# Mutational analysis of a minibinder against epoxyqueuosine reductase QueH

The starting design is a 66-residue minibinder whose two helices lie against epoxyqueuosine reductase QueH from Bacillota. Helix 1 runs from the target's Pro72 and Glu73, past Gln41 to Arg44, to Arg181 and Tyr182, forming salt bridges with both arginines. Helix 2 returns over the target's Leu175 to Pro185 and ends against Leu76, Arg77 and Leu80.

Target sequence: MEGPERILLHTCCGPCAVHPHRALVEEGFRVTAFFYNPNIQPSREHRRRLDALRDFAGRVGLEVVTGGDYRPEEHLRATLDIHGDRARRCRACYDLRLGAAAEEASRRGFPAFTTTLLVSPYQLHDEVRRAGEAAAARTGGRVAFLYRDFRPGWKEGVAASREMGLYRQPYCGCLWSEVERYERPRS

Starting binder sequence: NKYKEELERIKEMQEEVHDSGEKIEEVKKKPKGEESEKRLKELKKEFHKKQDEAIKYIVYVFKENQ

Folding the sequences together gives this model.
Amino acid sequence: MEGPERILLHTCCGPCAVHPHRALVEEGFRVTAFFYNPNIQPSREHRRRLDALRDFAGRVGLEVVTGGDYRPEEHLRATLDIHGDRARRCRACYDLRLGAAAEEASRRGFPAFTTTLLVSPYQLHDEVRRAGEAAAARTGGRVAFLYRDFRPGWKEGVAASREMGLYRQPYCGCLWSEVERYERPRS
Amino acid sequence: NKYKEELERIKEMQEEVHDSGEKIEEVKKKPKGEESEKRLKELKKEFHKKQDEAIKYIVYVFKENQ
């Protein structure tokens, strides 16, 4: 007799995990959240988002693992030359994070992984899917990328996260998106 | 690690930029008025100055010091 199929869920934050976690459990998966987001800067914001994920996880019995030490230089190196082009920098960021998720899934013996990035209406959804599929392919078939369009559950997840009092981030988290939050004053 | 000091400085600069952004958010919570609008303009100017300095240093560490 086999236990429930395992899946590694790359997670960007607590609120973004609410609906994808529920959906995957309802499909019969045993979910482990993988928090790896070197794009989240500075260190205090990264810790705050991890704490929110751990708060959610404690409520629902979700196991959380991390990608090791916080290394924002991995994101800075990947995006420095292209940061002014939002689409290109976000594609590089997805490749970085989902590449790490595929490698972690392979190392831990997970047959599949997916991502909470697929819940957000503000992400480049098709680029997230492409990055996940490309990352899985690089494992040589050891790990599958499980595509799900989680966006229909976005509003329900937001409402639930508010009921739980989870920290809700006001921007993507990266240095480059932080610059874009505020209009530059004219000279 | 050879770049340990430089990476720590980058993280410190990012914290300072973030602090500057939090000042903007605090003023945005206040009622709109001539004084709050003037304050927001000055804070946004300071935010972008600090951000530009951080980006220049990041470029230095990763492109010119490599």
């Amino acid at each position: 007799m086999e236990g429930p199929e395992r899946i590694l869920l790359h997670t960007c934050c607590g609120p973004c995990a609410v609906h994808p976690h529920r959906a995957l459990v309802e499909e019969g998966f045993r979910v482990t959240a993988f928090f790896y987001n070197p794009n989240i800067q500075p260190s205090r914001e990264h810790r705050r988002r991890l704490d929110a994920l751990r708060d959610f996880a404690g409520r629902v019995g979700l196991e959380v693992v991390t990608g090791g030490d916080y290394r924002p230089e991995e994101h800075l190196r990947a995006t420095l030359d292209i940061h002014g082009d939002r689409a290109r920098r976000c594609r590089a960021c997805y490749d970085l994070r989902l590449g790490a998720a595929a490698e972690e899934a392979s190392r831990r013996g997970f047959p599949a992984f997916t991502t909470t990035l697929l819940v957000s209406p503000y992400q480049l959804h098709d680029e997230v899917r492409r990055a996940g599929e490309a990352a899985a392919a690089r494992t040589g078939g050891r790990v599958a990328f499980l595509y799900r369009d989680f966006r229909p559950g976005w509003k329900e997840g937001v409402a639930a996260s508010r009921e739980m009092g989870l920290y809700r981030q006001p921007y993507c988290g990266c240095l480059w998106s932080e610059v874009e939050r505020y209009e530059r004053p004219r000279s | 690690n050879k770049y340990k000091e430089e990476l720590e400085r980058i993280k410190e600069m990012q914290e300072e930029v973030h602090d500057s952004g939090e000042k903007i958010e605090e003023v945005k919570k206040k009622p709109k008025g001539e004084e709050s609008e003037k304050r927001l303009k000055e804070l946004k100017k300071e935010f972008h100055k600090k951000q530009d300095e951080a980006i220049k240093y990041i470029v230095y560490v990763f492109k010119e010091n490599q």

All structures, and all judgments of whether binding rises, falls or holds, are computed rather than measured. Each step mutates the best binder so far, called the reference, and is compared with it.

## Step 1: p.Gln14Asn/p.Ile58Met

The binder's Gln14 hydrogen-bonds to and rests against target Gln41, while Ile58 lies on target Leu76 and Leu80. The computed result is weaker binding, so the reference stands.

Asn14 keeps the hydrogen bond and meets target Leu175, and Met58 also reaches target Trp176. However, binder Glu15 loses its hydrogen bonds to the backbone of target Ser43 and Arg44, and binder Lys28 approaches the like-charged target Arg181. These shifts may contribute, but neither mutation can be blamed individually.

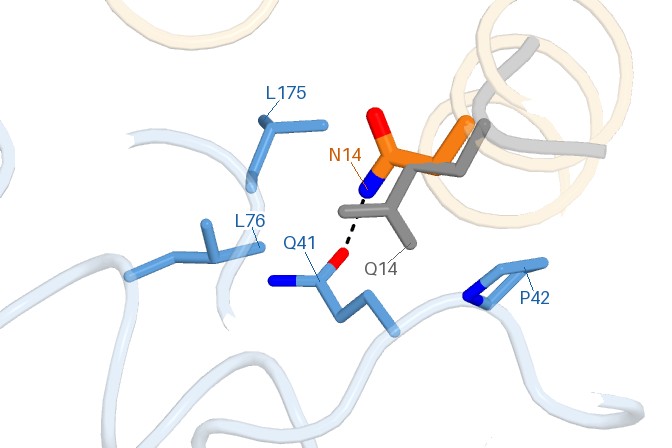
Position 14 in p.Gln14Asn with target Gln41, Pro42, Leu76 and Leu175; the old side chain is gray, the new orange and target residues blue. Dashes in these pictures mark polar contacts in a single prediction; the discussion ignores those that don't recur across predictions.

## Step 2: p.Glu22His

The binder's Glu22 forms a salt bridge with target Arg44. Predicted affinity following the mutation is essentially unchanged, and it is not adopted.

His22 finds no lasting partner. The bridge is probably dispensable because binder Glu15 and Asp19 already pair with the same arginine.

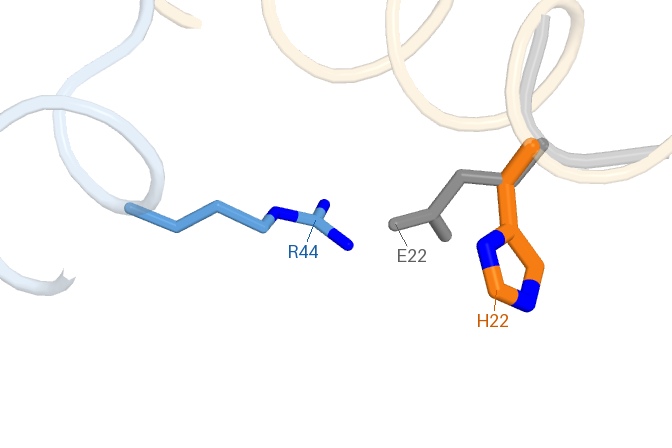
The p.Glu22His site beside target Arg44.

## Step 3: p.Glu25Trp/p.Phe47Arg

The binder's Glu25 pairs with target Arg181 and hydrogen-bonds to Tyr182; binder Phe47 sits against target Glu178, Val179 and Tyr182. As a result of these mutations, expected affinity falls sharply, and both are discarded.

The complex can no longer be modelled reliably. Removing a salt bridge and placing a charge on a largely nonpolar patch could each be responsible.

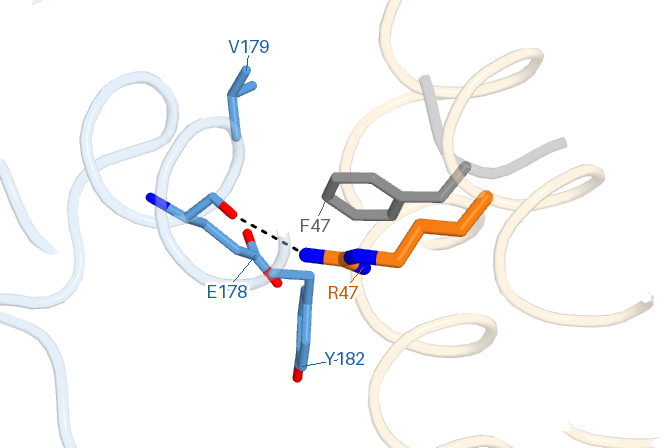
The p.Phe47Arg site with target Glu178, Val179 and Tyr182.

## Step 4: p.Lys11Phe/p.Gln14Asn/p.Val59Ala

On the binder, Lys11 lies against target Pro72, Gln14 engages target Gln41, and Val59 grazes target Leu80. The calculation gives tighter binding, and this variant becomes the reference.

Phe11 stays on Pro72, Asn14 bonds to Gln41 and touches target Leu175, and Ala59 remains peripheral. Aromatic rings pack well against proline, making Phe11 a plausible contributor, although no variant isolates it. Binder Glu15 loses the same hydrogen bonds as in step 1, so their loss alone is unlikely to explain that result.

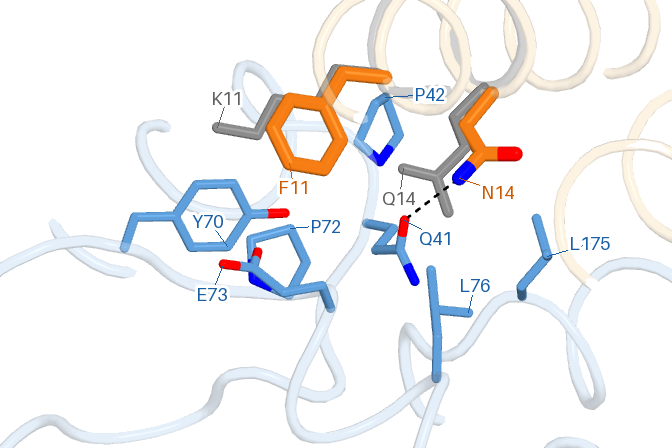
The p.Gln14Asn and p.Lys11Phe sites with target residues including Gln41, Pro72, Glu73 and Leu175.

## Step 5: p.Ile24Lys

The binder's Ile24 rests on target Tyr182. Modelled affinity following the exchange turns out far lower, and isoleucine stays.

No dependable binding arrangement emerges. A charged, flexible lysine is presumably a poor substitute for a compact hydrophobic group beside the tyrosine ring.

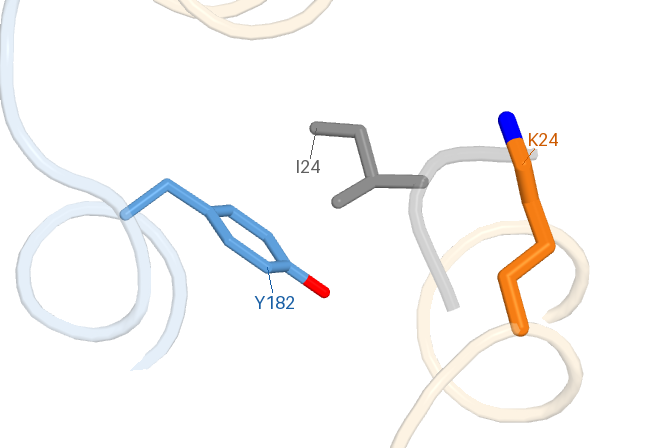
The p.Ile24Lys variant laid onto the earlier design's pose, beside target Tyr182.

## Step 6: p.Ser20Asn/p.Phe62Leu

The binder's Ser20 has no stable target contact, whereas Phe62 covers target Leu76 and Arg77. With both replaced, predicted affinity holds, and the reference is retained.

Asn20 also stays clear of the target. Leu62 keeps both partners, adds target Leu80 and hydrogen-bonds through its backbone to Arg77, while binder Ile58 leaves Leu80. The patch seems to accept an aliphatic side chain by redistributing its contacts.

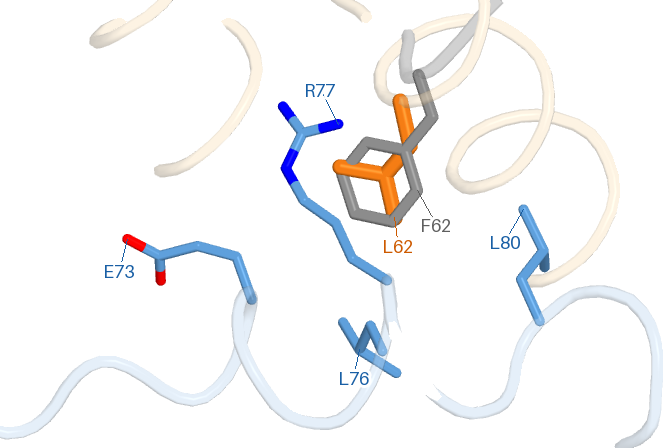
The p.Phe62Leu site with target Glu73, Leu76, Arg77 and Leu80.

## Step 7: p.Glu15Asp/p.Ile24Met/p.Lys44Arg

The binder's Glu15 touches target Pro42 and engages target Arg44 through a salt bridge and a backbone hydrogen bond. Binder Ile24 lies on target Tyr182, and binder Lys44 brushes target Tyr182, Glu183 and Pro185. Weaker binding is computed for the combination, which is set aside.

Asp15 keeps the bridge but not the hydrogen bond, Met24 remains on Tyr182, and the binder's new Arg44 bonds to that tyrosine's backbone. Binder His48 and Asp52 both release target Arg184, suggesting an unsettled helix 2, though the responsible mutation is unknown.

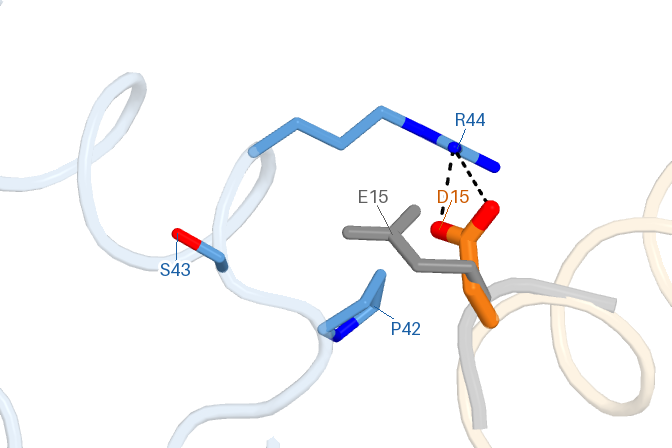
The p.Glu15Asp site with target Pro42, Ser43 and Arg44.

## Step 8: p.Ile24Val

This mutation removes one carbon from the binder's Ile24, which contacts target Tyr182. Predicted affinity turns out lower, so the reference is unchanged.

Val24 still touches the tyrosine, and the contacts offer no explanation. The smaller side chain may simply fill the space less completely.

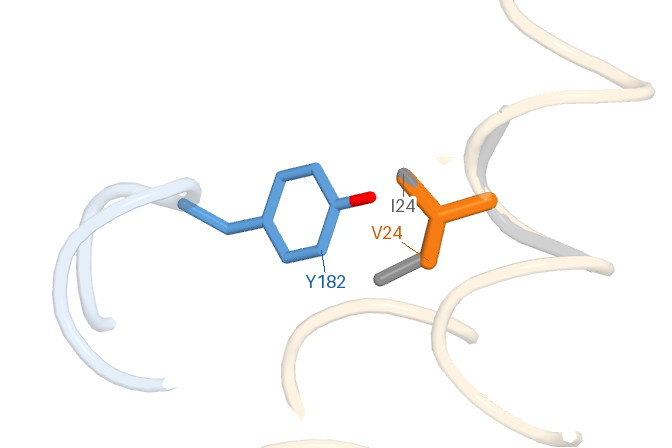
The p.Ile24Val site beside target Tyr182.

## Step 9: p.Leu7His/p.Lys45Met

The binder's Leu7 leans on target Glu73, and Lys45 only skims target Pro185. As a result of the pair, modelled affinity decreases greatly, and neither mutation is kept.

His7 still meets Glu73 and Met45 settles onto Pro185, but the hydrogen bonds from binder Tyr3 to target Arg77 and from binder Glu15 to target Arg44 disappear. A polar ring may seat helix 1 less well than leucine, although the two mutations are not separated.

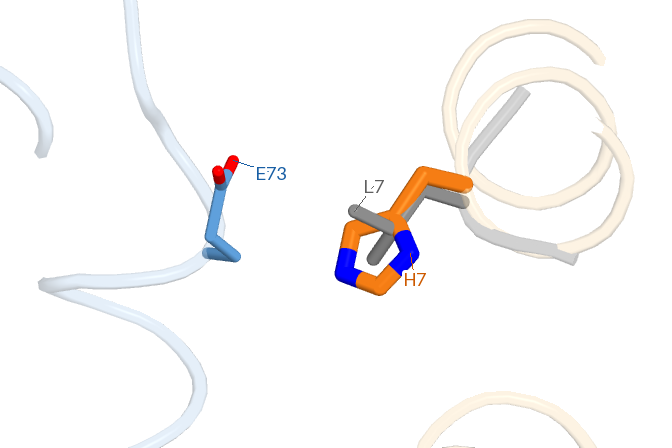
The p.Leu7His site beside target Glu73.

## Step 10: p.Leu7Gly

Here the binder's Leu7, which lies against target Glu73, loses its side chain. Much weaker binding is computed, and leucine remains.

Gly7 makes no sustained contact, and binder Glu15 again loses its backbone hydrogen bond with target Arg44. Glycine both removes packing and tends to destabilize helices. Together with step 9, this suggests that the position needs a hydrophobic, helix-favoring residue.

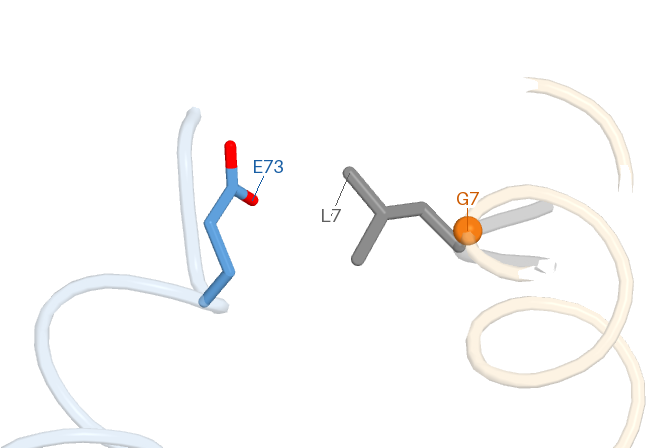
The p.Leu7Gly site beside target Glu73.

## Step 11: p.Ile10His/p.Asp19Asn/p.Ile24Glu

On the binder, Ile10 lightly touches target Leu76, Asp19 pairs with target Arg44, and Ile24 contacts target Tyr182. Expected affinity following these mutations is far lower, and all are rejected.

The binder's placement becomes too uncertain to assign contacts. A charge at position 24 recalls step 5, but neutralizing Asp19 or making position 10 polar may also matter.

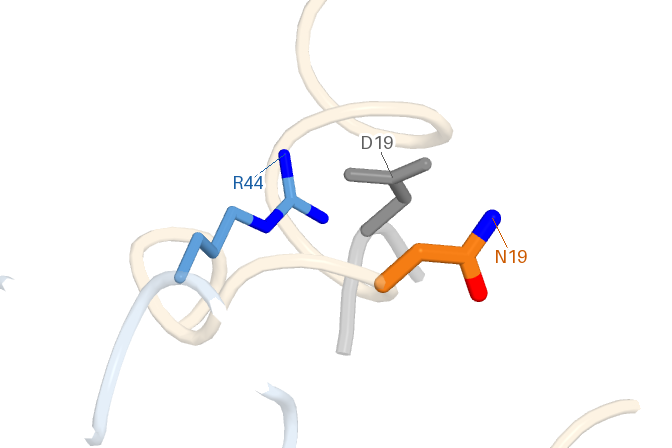
The p.Asp19Asn site near target Arg44, with the variant laid onto the earlier design's pose.

## Step 12: p.Glu22Tyr/p.Phe62Met

In the current reference, binder Glu22 only brushes target Arg44, and binder Phe62 rests on target Leu76 and Arg77. With these substitutions, predicted affinity stays about level, so they are not carried forward.

Tyr22 glances off target Arg44 and Arg48. Met62 keeps Arg77 and exchanges Leu76 for target Glu73 and Leu80. Position 22 again appears permissive, and position 62 seems to accept various large nonpolar groups.

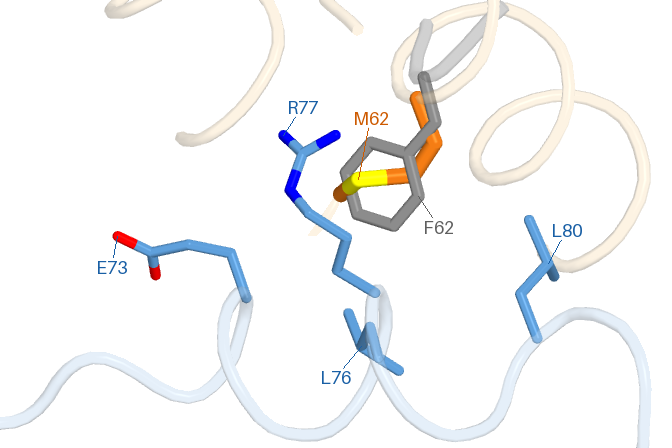
The p.Phe62Met site with target Glu73, Leu76, Arg77 and Leu80.

## Step 13: p.Ile24Trp

A large aromatic residue replaces the binder's Ile24 against target Tyr182. The computation indicates weaker binding, and the reference stands.

Trp24 touches both Tyr182 and target Glu183, but binder Gly21, Glu25 and His48 all lose their hydrogen bonds to the tyrosine. The bulky ring probably crowds this site, implying that fit matters as well as hydrophobicity.

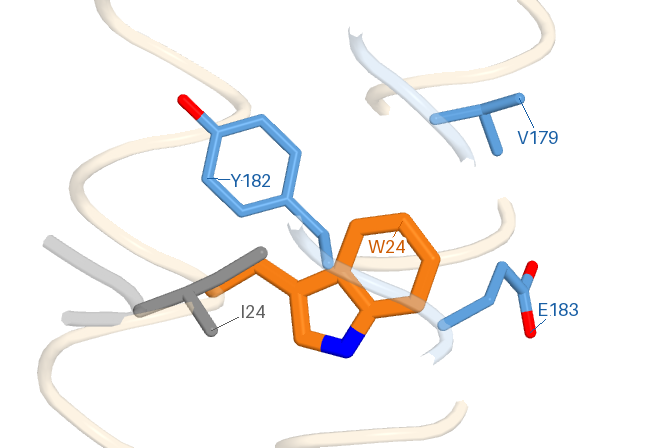
The p.Ile24Trp site with target Val179, Tyr182 and Glu183.

## Step 14: p.Ile58Met

The binder's Ile58 sits on target Leu76 and Leu80. Predicted affinity following this mutation turns out higher, making the variant the new reference.

Met58 has the same partners, while binder Phe11 gains target Glu73 and binder His18 packs against target Glu178. Unbranched methionine may adapt better to the leucine surface. The same mutation belonged to the unfavorable pair in step 1, where Lys11 and Val59 were still present, so its effect may depend on context.

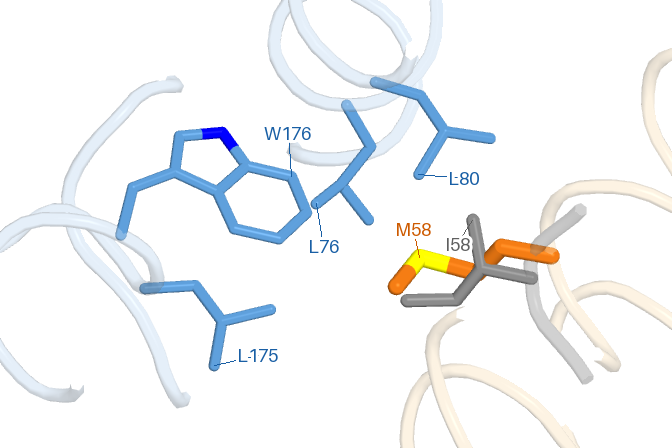
The p.Ile58Met site with target Leu76, Leu80, Leu175 and Trp176.

## Step 15: p.His48Phe

The binder's His48 hydrogen-bonds to the backbone of target Tyr182 and lies against target Arg184. After the exchange, computed affinity holds, and the reference keeps histidine.

Phe48 spreads across target Val179 and Tyr182 through Pro185, while binder Phe47 leaves target Glu178. Broader packing apparently just offsets the lost hydrogen bond.

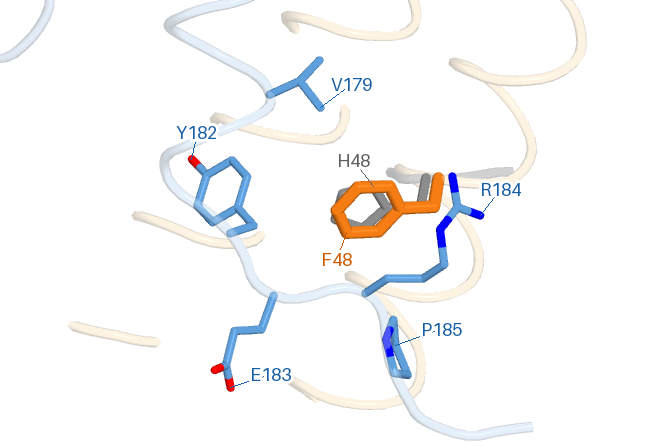
The p.His48Phe site with target Val179, Tyr182, Glu183, Arg184 and Pro185.

## Step 16: p.Glu22Gln/p.Ile24Val/p.Glu25Asp

The binder's Glu22 pairs with target Arg44, Ile24 contacts target Tyr182, and Glu25 engages both Tyr182 and target Arg181. Binding is computed to be essentially unaltered, and the variant is not adopted.

Gln22 gives up its salt bridge, Val24 stays on the tyrosine, and Asp25 reproduces the glutamate's interactions. Valine alone was unfavorable in step 8; the accompanying mutations or the newer reference may compensate, but the contacts do not show how.

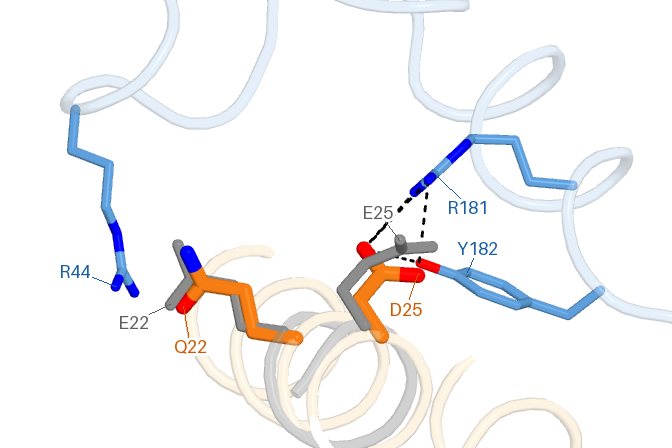
The p.Glu25Asp and p.Glu22Gln sites with target Arg44, Arg181 and Tyr182.

## Step 17: p.His48Phe/p.Ala54Leu

The binder's His48 contacts the backbone of target Tyr182 and lies against Arg184, whereas binder Ala54 has no regular target partner. Modelled affinity following the pair is higher, and the variant becomes the reference.

Phe48 covers the same stretch as in step 15, and Leu54 reaches target Leu175. Binder Met58 gains target Trp176, while binder Asn14 shifts from target Gln41 and Leu175 to Pro42. Since p.His48Phe alone was neutral, the gain points to Leu54 extending the hydrophobic interface, though it may need Phe48 to do so.

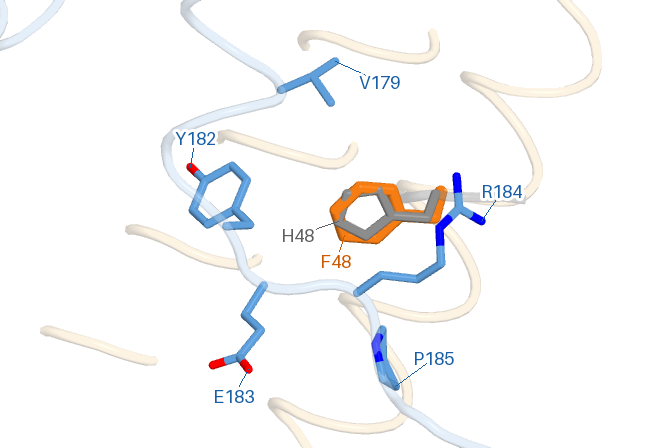
The p.His48Phe site in the double mutant, with target Val179 and Tyr182 through Pro185.

## The final design and the target's preferences

The best design overall carries p.Lys11Phe/p.Gln14Asn/p.His48Phe/p.Ala54Leu/p.Ile58Met/p.Val59Ala. Its interface is modelled with confidence, and it is predicted to bind far better than the starting design.

Final binder sequence: NKYKEELERIFEMNEEVHDSGEKIEEVKKKPKGEESEKRLKELKKEFFKKQDELIKYMAYVFKENQ

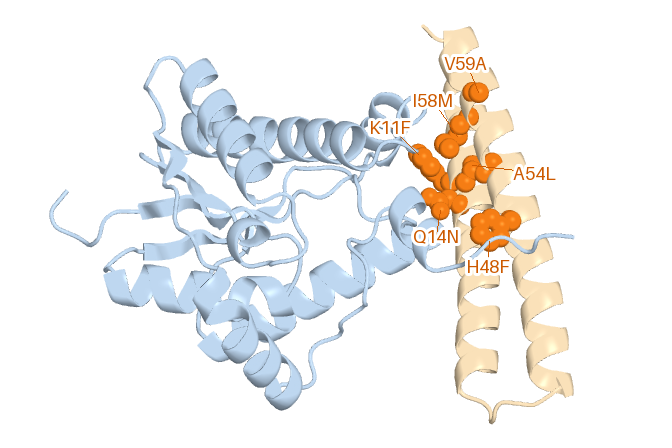
The whole final complex, with the target pale blue, the binder pale orange and side chains that differ from the start as orange spheres.

The predictions favor well-fitted hydrophobic residues along both binder helices. These are leucine at position 7 against target Glu73, isoleucine at 24 against target Tyr182, leucine at 54 against target Leu175, and methionine at 58 over target Leu76, Leu80 and Trp176. Phenylalanines at 11, on target Pro72, and at 47, on target Val179 and Tyr182, also appear suitable, though neither was varied alone.

Around this core, the favored models place acidic binder residues opposite target arginines: positions 15 and 19 at Arg44, 25 at Arg181 and 52 at Arg184. Binder position 22 is permissive, 48 accepts histidine or phenylalanine, and 62 tolerates phenylalanine, leucine or methionine.

The predictions argue against charge or excess bulk at binder position 24, where even valine can carry a cost, and against glycine at 7. Histidine at 7, tryptophan at 25 and arginine at 47 are also suspect, although each was examined only in combination.